# Designing a minibinder against an Actibacterium Nudix hydrolase

The target is a Nudix hydrolase domain-containing protein from Actibacterium, and the sequence used may be just one domain of it.

Target sequence: MTDRAAFAAIGALPERIEFEAAIVIARDSSDRILMQLRDDIPKIAAPGMWCLFGGGQEGQETLAQAAQREFWEETGVMLGPDELSPFARIATAARPDGVLYAYQSLRLLTPDAIKLGEGAGFAFLTASQIENLPVVRSSRLVIEHFFSQL

The starting binder has 94 residues: MSRRLIEAIAELLLSDDELGIRDIEVDPDGSIELVTESGHRIRIEPDDDDDDDTVRAELYSPDGDDDPVVTGVVLEAAAAFFVEMFDRIVSRLR

Predicted complex (target, then binder):
């Protein structure tokens, strides 16, 4: 059972939370972050921007189960429950009164481990490379916080 | 099908004035290597899992290091955004 207090808050959170989703910080052995390139198809939010993989809960899923399922669907990598560590939570502008819960993967990954299942692409990127790209704001702030803890 | 995507991405890279591509080589397997005026190398190759809609793209520094600075995979529909990423990285590293 994951207590939401285990996720350090980044900035102000909504007083009433109406939407919750999980995102995953995954990295290689050189601290490059796995980033998703969003499709430019009109039906998705933020086409052409980079973000962390993840998504919302389905049915009766916990946040950890949603993180595991969404990450597997999008990357082909099945992270075990002991490989997901609560890291941070942040408000998202994508949904009214929404909060994203970022896990970090304790398993290091490589490009060869990824089979792209959703999104238009991926890349493993350094902090300085990410700084210079169009990144979804919530993902950017989570990643900046992550690197501040190193 | 991957060959067609590789050629499309190469055309985008060649037309990007900021990258300044000065050389291109095509390997027997259809992979392509491009060299920028800054000396960076860009390699575009078939993705290993037989997905015809994706290619593997790598960026290498000018110093001859065998390890890529960036590795990723991209669909044809998003190729222009991937080329923009390389452009931004190469421009900052000059």
């Amino acid at each position: 059972m994951t207590d939401r207090a285990a996720f350090a808050a980044i900035g102000a959170l909504p007083e009433r939370i109406e939407f919750e989703a999980a995102i995953v910080i995954a990295r290689d052995s050189s601290d490059r972050i796995l980033m998703q390139l969003r499709d430019d198809i009109p039906k998705i939010a933020a086409p052409g921007m980079w973000c962390l993989f993840g998504g919302g809960q389905e049915g009766q899923e916990t946040l950890a189960q949603a993180a595991q399922r969404e990450f597997w669907e999008e990357t082909g990598v099945m992270l075990g429950p002991d490989e997901l560590s609560p890291f941070a939570r942040i408000a998202t502008a994508a949904r009214p009164d929404g909060v994203l819960y970022a896990y970090q993967s304790l398993r290091l990954l490589t490009p060869d481990a990824i089979k792209l299942g959703e999104g238009a692409g991926f890349a493993f990127l350094t902090a300085s490379q990410i700084e210079n790209l169009p990144v979804v704001r919530s993902s950017r702030l989570v990643i900046e916080h992550f690197f501040s803890q190193l | 099908m991957s060959r067609r995507l590789i050629e499309a991405i190469a055309e985008l890279l060649l037309s990007d004035d900021e990258l300044g591509i000065r050389d291109i080589e095509v390997d027997p397997d259809g992979s392509i290597e491009l060299v920028t005026e800054s000396g960076h190398r860009i390699r575009i190759e078939p993705d290993d899992d037989d997905d015809d809609d994706t290619v593997r793209a790598e960026l290498y520094s000018p110093d001859g290091d065998d390890d890529p600075v960036v590795t990723g995979v991209v669909l044809e529909a998003a190729a222009a955004f991937f080329v923009e990423m390389f452009d931004r990285i190469v421009s900052r590293l000059r």

The site centres on the target's strand from G121 to L125. A short helix at P111 to A113 and a loop lead into it, a helix beginning at S128 follows, and L37, G48 and W50 lie alongside. The starting binder pairs its fifth strand with this target strand and lays its second helix against the neighbouring surface.

All structures here are computer models, and every effect on binding is predicted from them rather than measured. Each variant is built from the best design so far and compared with it.

## The paired strand and adjoining helix

The first variant carries T71E. The binder's T71 rests against the target's P111 and forms a backbone hydrogen bond with F124. Predicted binding is reduced. Glutamate keeps both contacts and adds a salt bridge to the target's R32, but the backbone bond from the binder's V69 to R32 disappears. Threonine's branched side chain favors strands, and the new charge pair may not repay its loss.

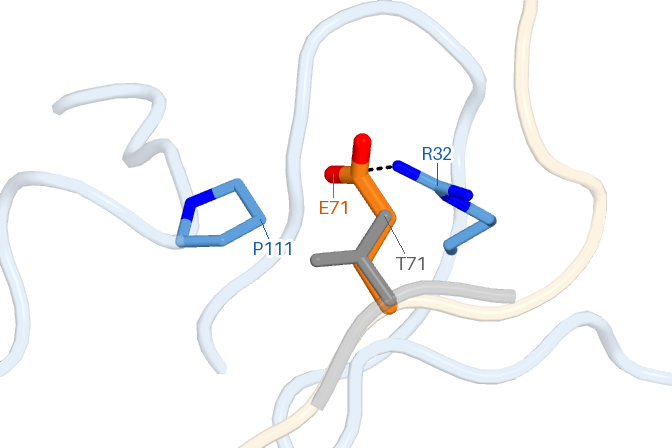
T71E beside the target's R32 and P111, with the old side chain in gray, the new one in orange and target residues in blue. Throughout, dashed lines are the polar contacts of just the one model drawn; the description keeps to bonds found in a majority of the models.

V74I lengthens a strand residue that only grazes the target's L37, A120 and G121. The edit is predicted to impair binding severely. Isoleucine still brushes A120 and G121 and gains nothing. There may be no room for the extra carbon, though the contacts do not explain so large an effect.

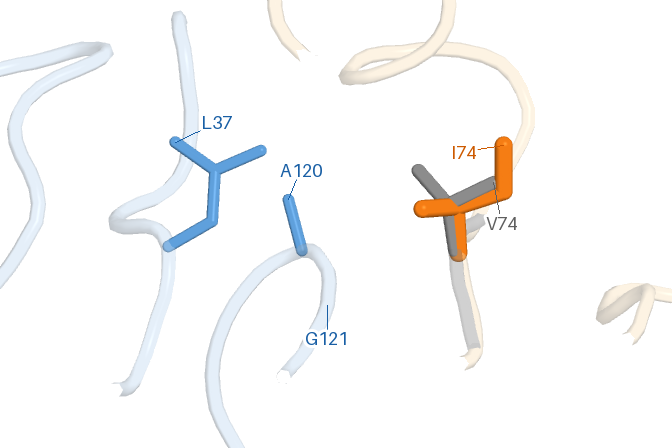
V74I with the target's L37, A120 and G121.

The next variant combines R56H, V69D, T71L and R88M. Originally, R56 forms a salt bridge with the target's D112, V69 bonds through its backbone to R32 and Q129, T71 meets P111 and F124, and R88 bonds to the backbone of N132. Predicted binding is greatly reduced, and the modelled binder has no reliable placement. Losing both arginines while changing the paired strand may be too much, but no single edit can be blamed.

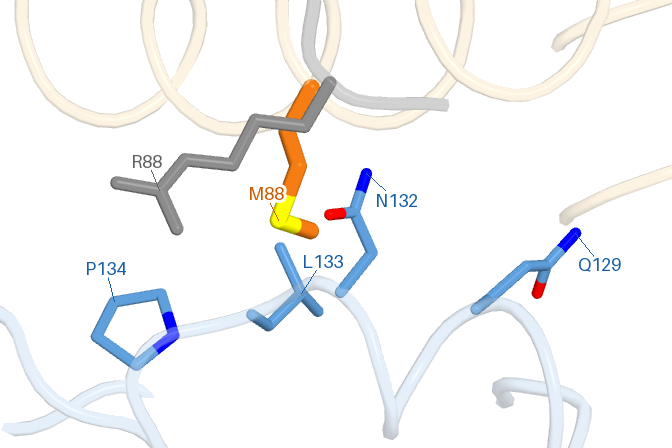
R88M, with the variant laid onto the earlier design's pose, near the target's Q129, N132, L133 and P134.

R92Q changes a helix residue that lies against the target's N132 and hydrogen-bonds to it. This is predicted to be harmless, though it brings no gain and is not kept. Glutamine stays against N132 and bonds to S128 instead, while the binder's M85 loses contact with the target's L125. One long polar side chain seems able to replace another here.

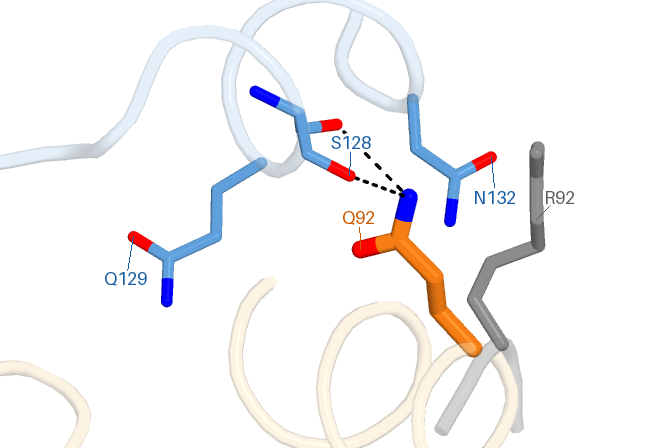
R92Q with the target's S128, Q129 and N132.

R56K, A77V, F82V and R88L come together. R56 and R88 have their bonds to the target's D112 and N132, A77 skims D40, and F82 sits against W50. The set is predicted to be very harmful, and again the binder's position is uncertain. Shrinking F82 could leave a hydrophobic gap, and leucine cannot make arginine's side-chain hydrogen bond, but these effects are not separated.

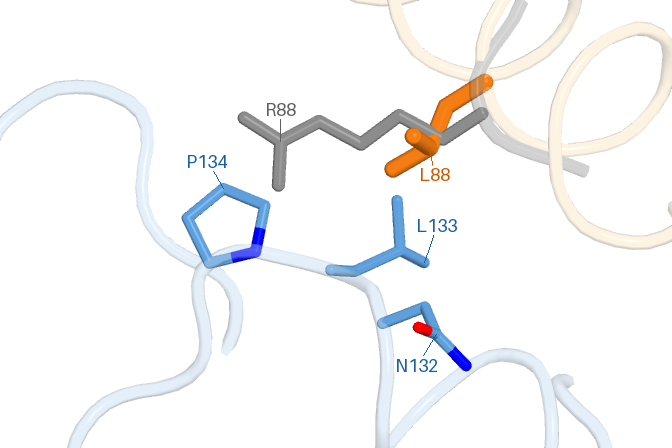
R88L near the target's N132, L133 and P134.

## The loop after the strand

A78L enlarges a binder loop residue that touches the target's A120. Predicted binding is sharply reduced. Leucine reaches L37 and D39 as well as A120, so more contact is not necessarily better. It may crowd the loop or shield the acidic D39 from water.

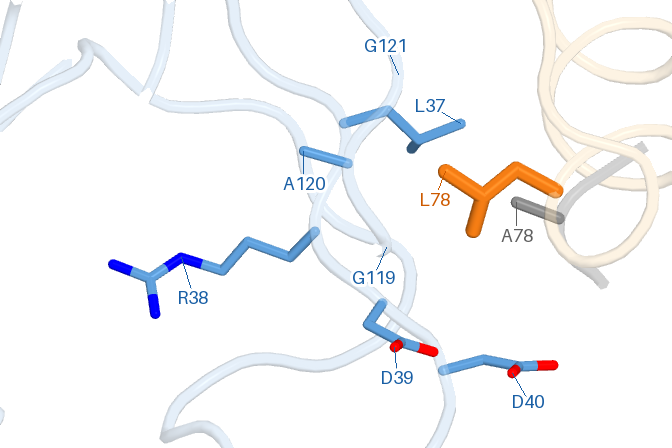
A78L with the target's L37 to D40 and G119 to A120 and G121.

L75R alters a residue that leans on the target's A120 and shares a backbone hydrogen bond with it. The edit is predicted to improve binding and is carried forward. Arginine preserves these contacts, reaches L116 and bonds to the backbone of G119. Elsewhere, the binder's F82 gains the target's L37, while V69 loses R32, A78 loses A120 and M85 loses A123. A polar side chain may suit the exposed backbone of this target loop better than leucine does.

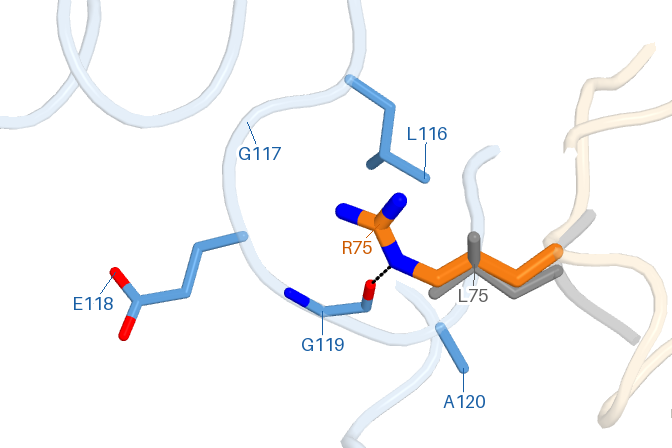
L75R beside the target's loop from L116 to A120.

## Along the strand and its flanks

The following variant brings D49L, P68L, V70Y and R88K. In the best design so far, D49 and P68 lightly touch the target's K115 and R32 respectively, V70 rests on L125, and R88 lies against L133. Together the edits are predicted to diminish binding greatly. The new L49 meets the target's D112, L68 makes a backbone bond to R32, and Y70 spans A123 and L125, while K88 only brushes N132. The binder's F82 loses the target's L37, W50 and A123. The bulky tyrosine may push the helix away, although it is not tested alone.

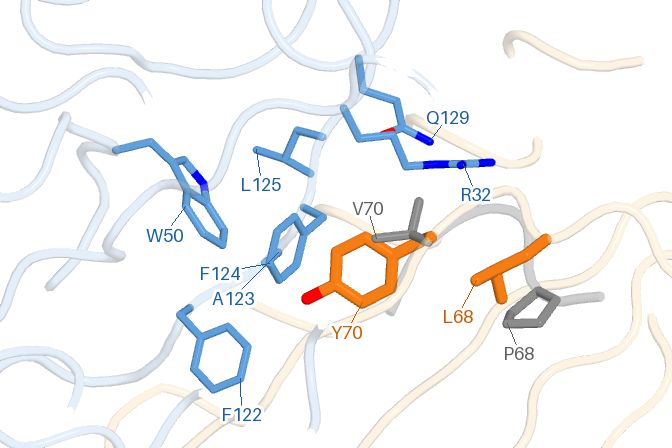
V70Y and P68L with the target's R32, W50, F122 to L125 and Q129.

R56N, V70G, T71V and F81L are tried together. They replace the binder's partners for the target's D112 (R56), L125 (V70), P111 and F124 (T71), and L37, D40 and G48 (F81). Predicted binding is far weaker. V71 retains threonine's contacts, but the salt bridge is gone, G70 loses L125, and L81 keeps only D40. These losses plausibly add up, and glycine may also loosen the strand.

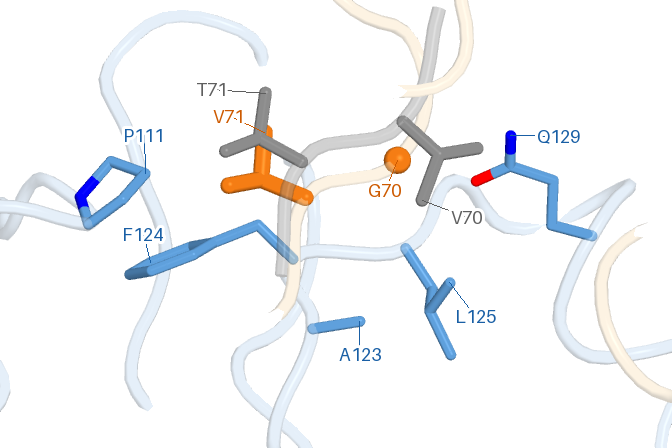
T71V and V70G with the target's P111, A123 to L125 and Q129.

G72E adds a side chain where the binder's strand passes lightly over the target's F122 and A123. It is predicted to be strongly harmful. Glutamate presses against A123, and despite some gains elsewhere, the binder's V70, R75 and F82 lose their packing with the target's L125, A120 and A123 respectively. A charged group probably fits poorly in this tight, nonpolar space.

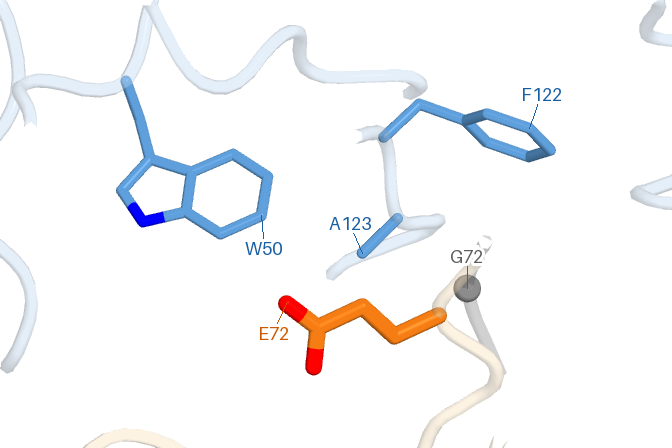
G72E with the target's W50, F122 and A123.

R75N shortens the arginine that contacts the target's L116, G119 and A120. Predicted binding is essentially unchanged, and R75 stays. Asparagine keeps only the packing and backbone bond with A120, while the binder's A78 settles against the target's L37 and A120. Arginine's charge and reach therefore appear dispensable, and the earlier gain may owe more to replacing leucine with something polar.

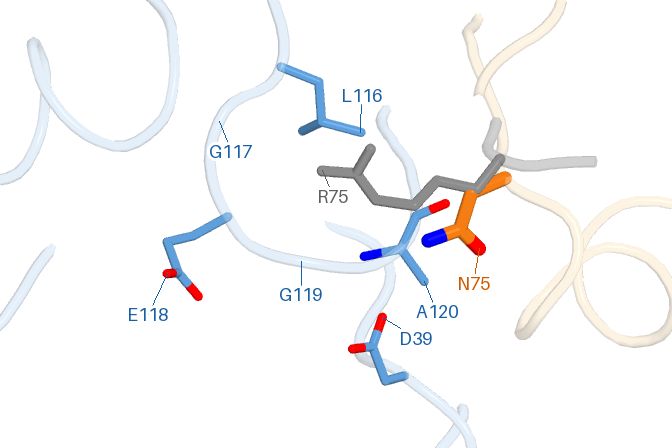
R75N with the target's D39 and L116 to A120.

Another variant combines L12E, T71E, F81L and R92A. L12 has no lasting contact with the target, T71 meets its P111 and F124, F81 covers L37, D40 and G48, and R92 bonds to N132. The combination is predicted to impair binding. E12 stays off the interface and E71 and L81 keep the old partners, but A92 loses the hydrogen bond. The binder's V70 also loses the target's L125, and F82 loses L37 and A123. T71E is unfavorable alone and may contribute, so the cost of the other edits is unclear.

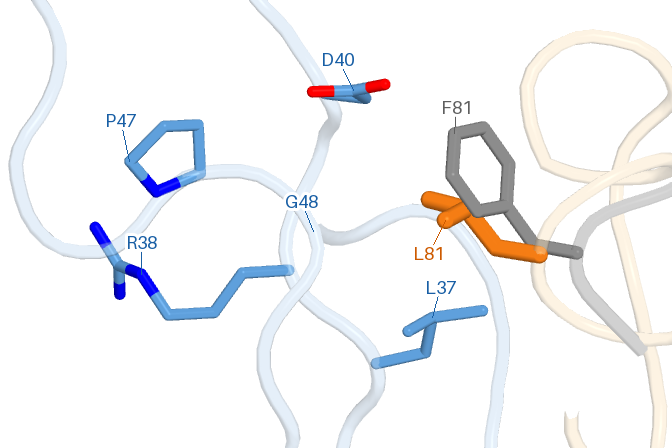
F81L with the target's L37, R38, D40, P47 and G48.

## The binder's outer strands and acidic loop

E45S changes a residue in the binder's third strand that makes no consistent contact with the target. The edit is predicted to be helpful and is kept. Serine does not engage the target either, but the binder's P68 gains a backbone bond to the target's R32, R75 bonds to the backbone of L116, and A78 meets L37. The effect is presumably indirect, perhaps through easing charge repulsion within this very acidic binder.

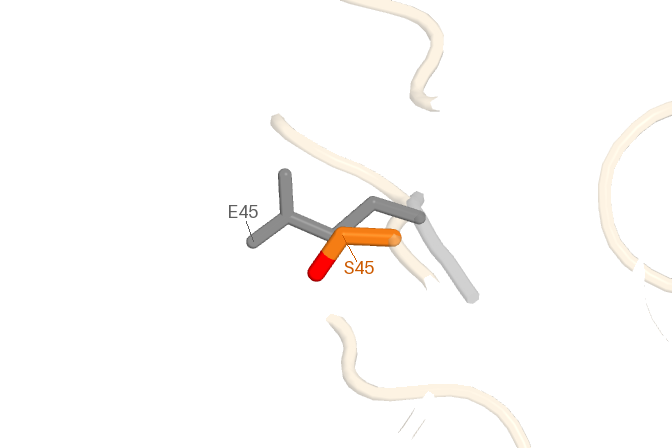
E45S, with no target residue close enough to be drawn.

E33D, D49N, D50G and V69M follow as a set. The binder's E33 and D50 have no stable target partners, D49 lies against the target's K115, and V69 bonds through its backbone to Q129. This variant is predicted to boost binding, and all four edits are carried forward. N49 keeps K115 and adds hydrogen bonds to the backbone of the target's D112 and I114. M69 retains the Q129 bond, and D33 and G50 remain off the interface. Less negative charge near D112, together with an amide that can donate hydrogen bonds, is a plausible explanation, though no edit is isolated.

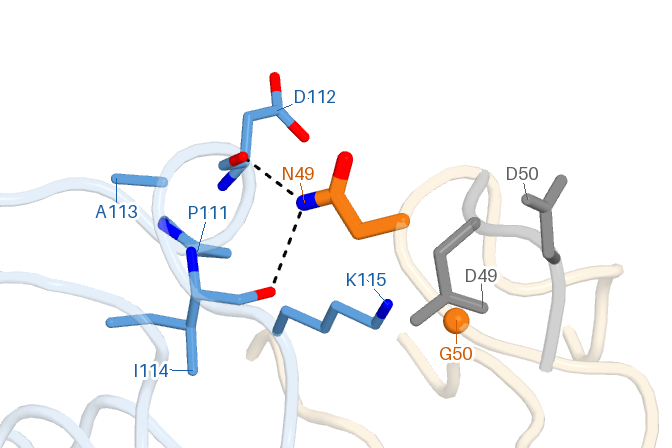
D49N and D50G beside the target's P111 to K115.

## Both ends of the paired region

V73I, V74S, A77G and R92S make up the next variant. V73 touches the target's L116 and pairs with F122, V74 grazes L37, A120 and G121, and A77 has no persistent partner. R92 now bonds to S128, forms a salt bridge with E131 and lies against N132. The edits are predicted to be harmless overall, without improvement, and are not kept. I73 holds F122 but loses L116, S74 and G77 make only light contact, and S92 bonds to N132. The preserved strand pairing may explain this tolerance, or gains and losses may cancel.

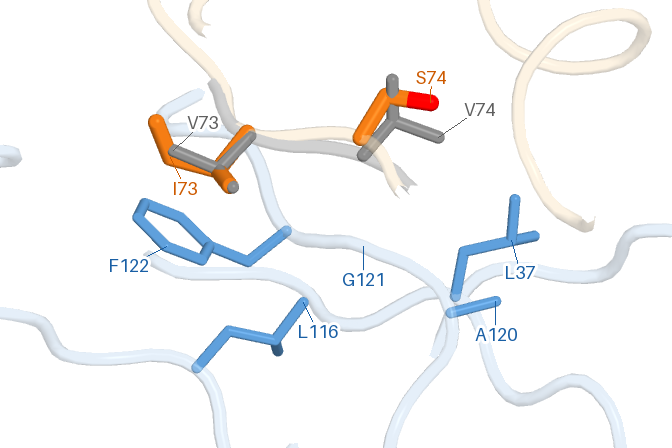
V73I and V74S with the target's L37, L116 and A120 to F122.

T71E is tried on the best design so far, where threonine still contacts the target's P111 and F124. Predicted binding is reduced. Glutamate keeps those contacts but makes no salt bridge with R32 this time. The contacts do not explain the loss, but the repeated result is consistent with threonine suiting this strand better.

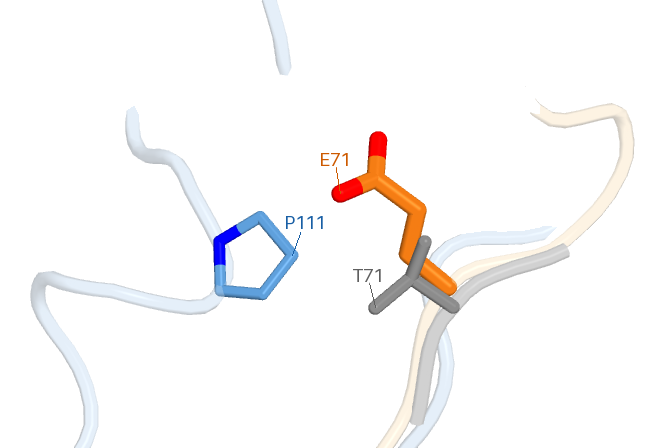
T71E beside the target's P111.

## The resulting interface

The best design overall carries E33D, E45S, D49N, D50G, V69M and L75R. Its predicted binding is greatly improved over the start, and its interface is modelled with confidence.

Its sequence is: MSRRLIEAIAELLLSDDELGIRDIEVDPDGSIDLVTESGHRIRISPDDNGDDDTVRAELYSPDGDDDPMVTGVVREAAAAFFVEMFDRIVSRLR

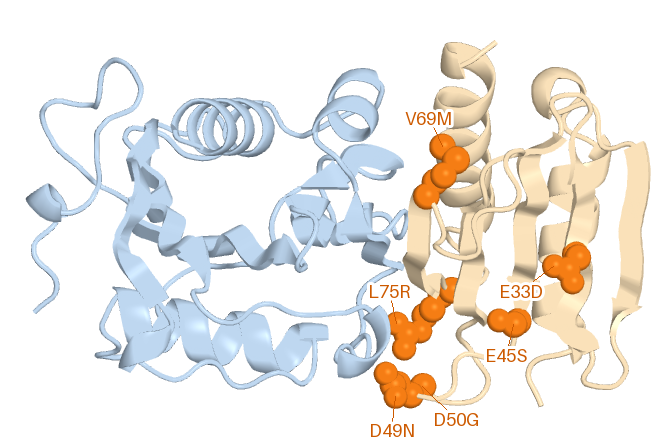
The whole final complex, with the target in pale blue, the binder in pale orange and side chains that differ from the start as orange spheres.

The predictions favor a binder that pairs its backbone with the target's F124, F122 and A120 through positions 71, 73 and 75. Along that stretch they favor threonine at 71, glycine at 72, compact side chains at 70, 73 and 74, and a polar residue such as arginine or asparagine at 75. Alanine suits position 78. Edits to avoid are T71E, G72E, V74I and A78L, even though several of them add contacts.

On the helix, the models favor keeping hydrophobic F81, F82 and M85 over the target's L37, G48, W50, A123 and L133. R56, which pairs with the target's D112, and R88, which bonds to N132, also look worth keeping. The evidence for these five positions is less direct, since it comes from modelled contacts and combined edits. Position 92 tolerates other polar residues.

Around the edges, the predictions favor less negative charge on the binder, with serine at 45 and, as part of a set, glycine at 50 and an asparagine at 49 that can bond to the target's backbone at D112 and I114.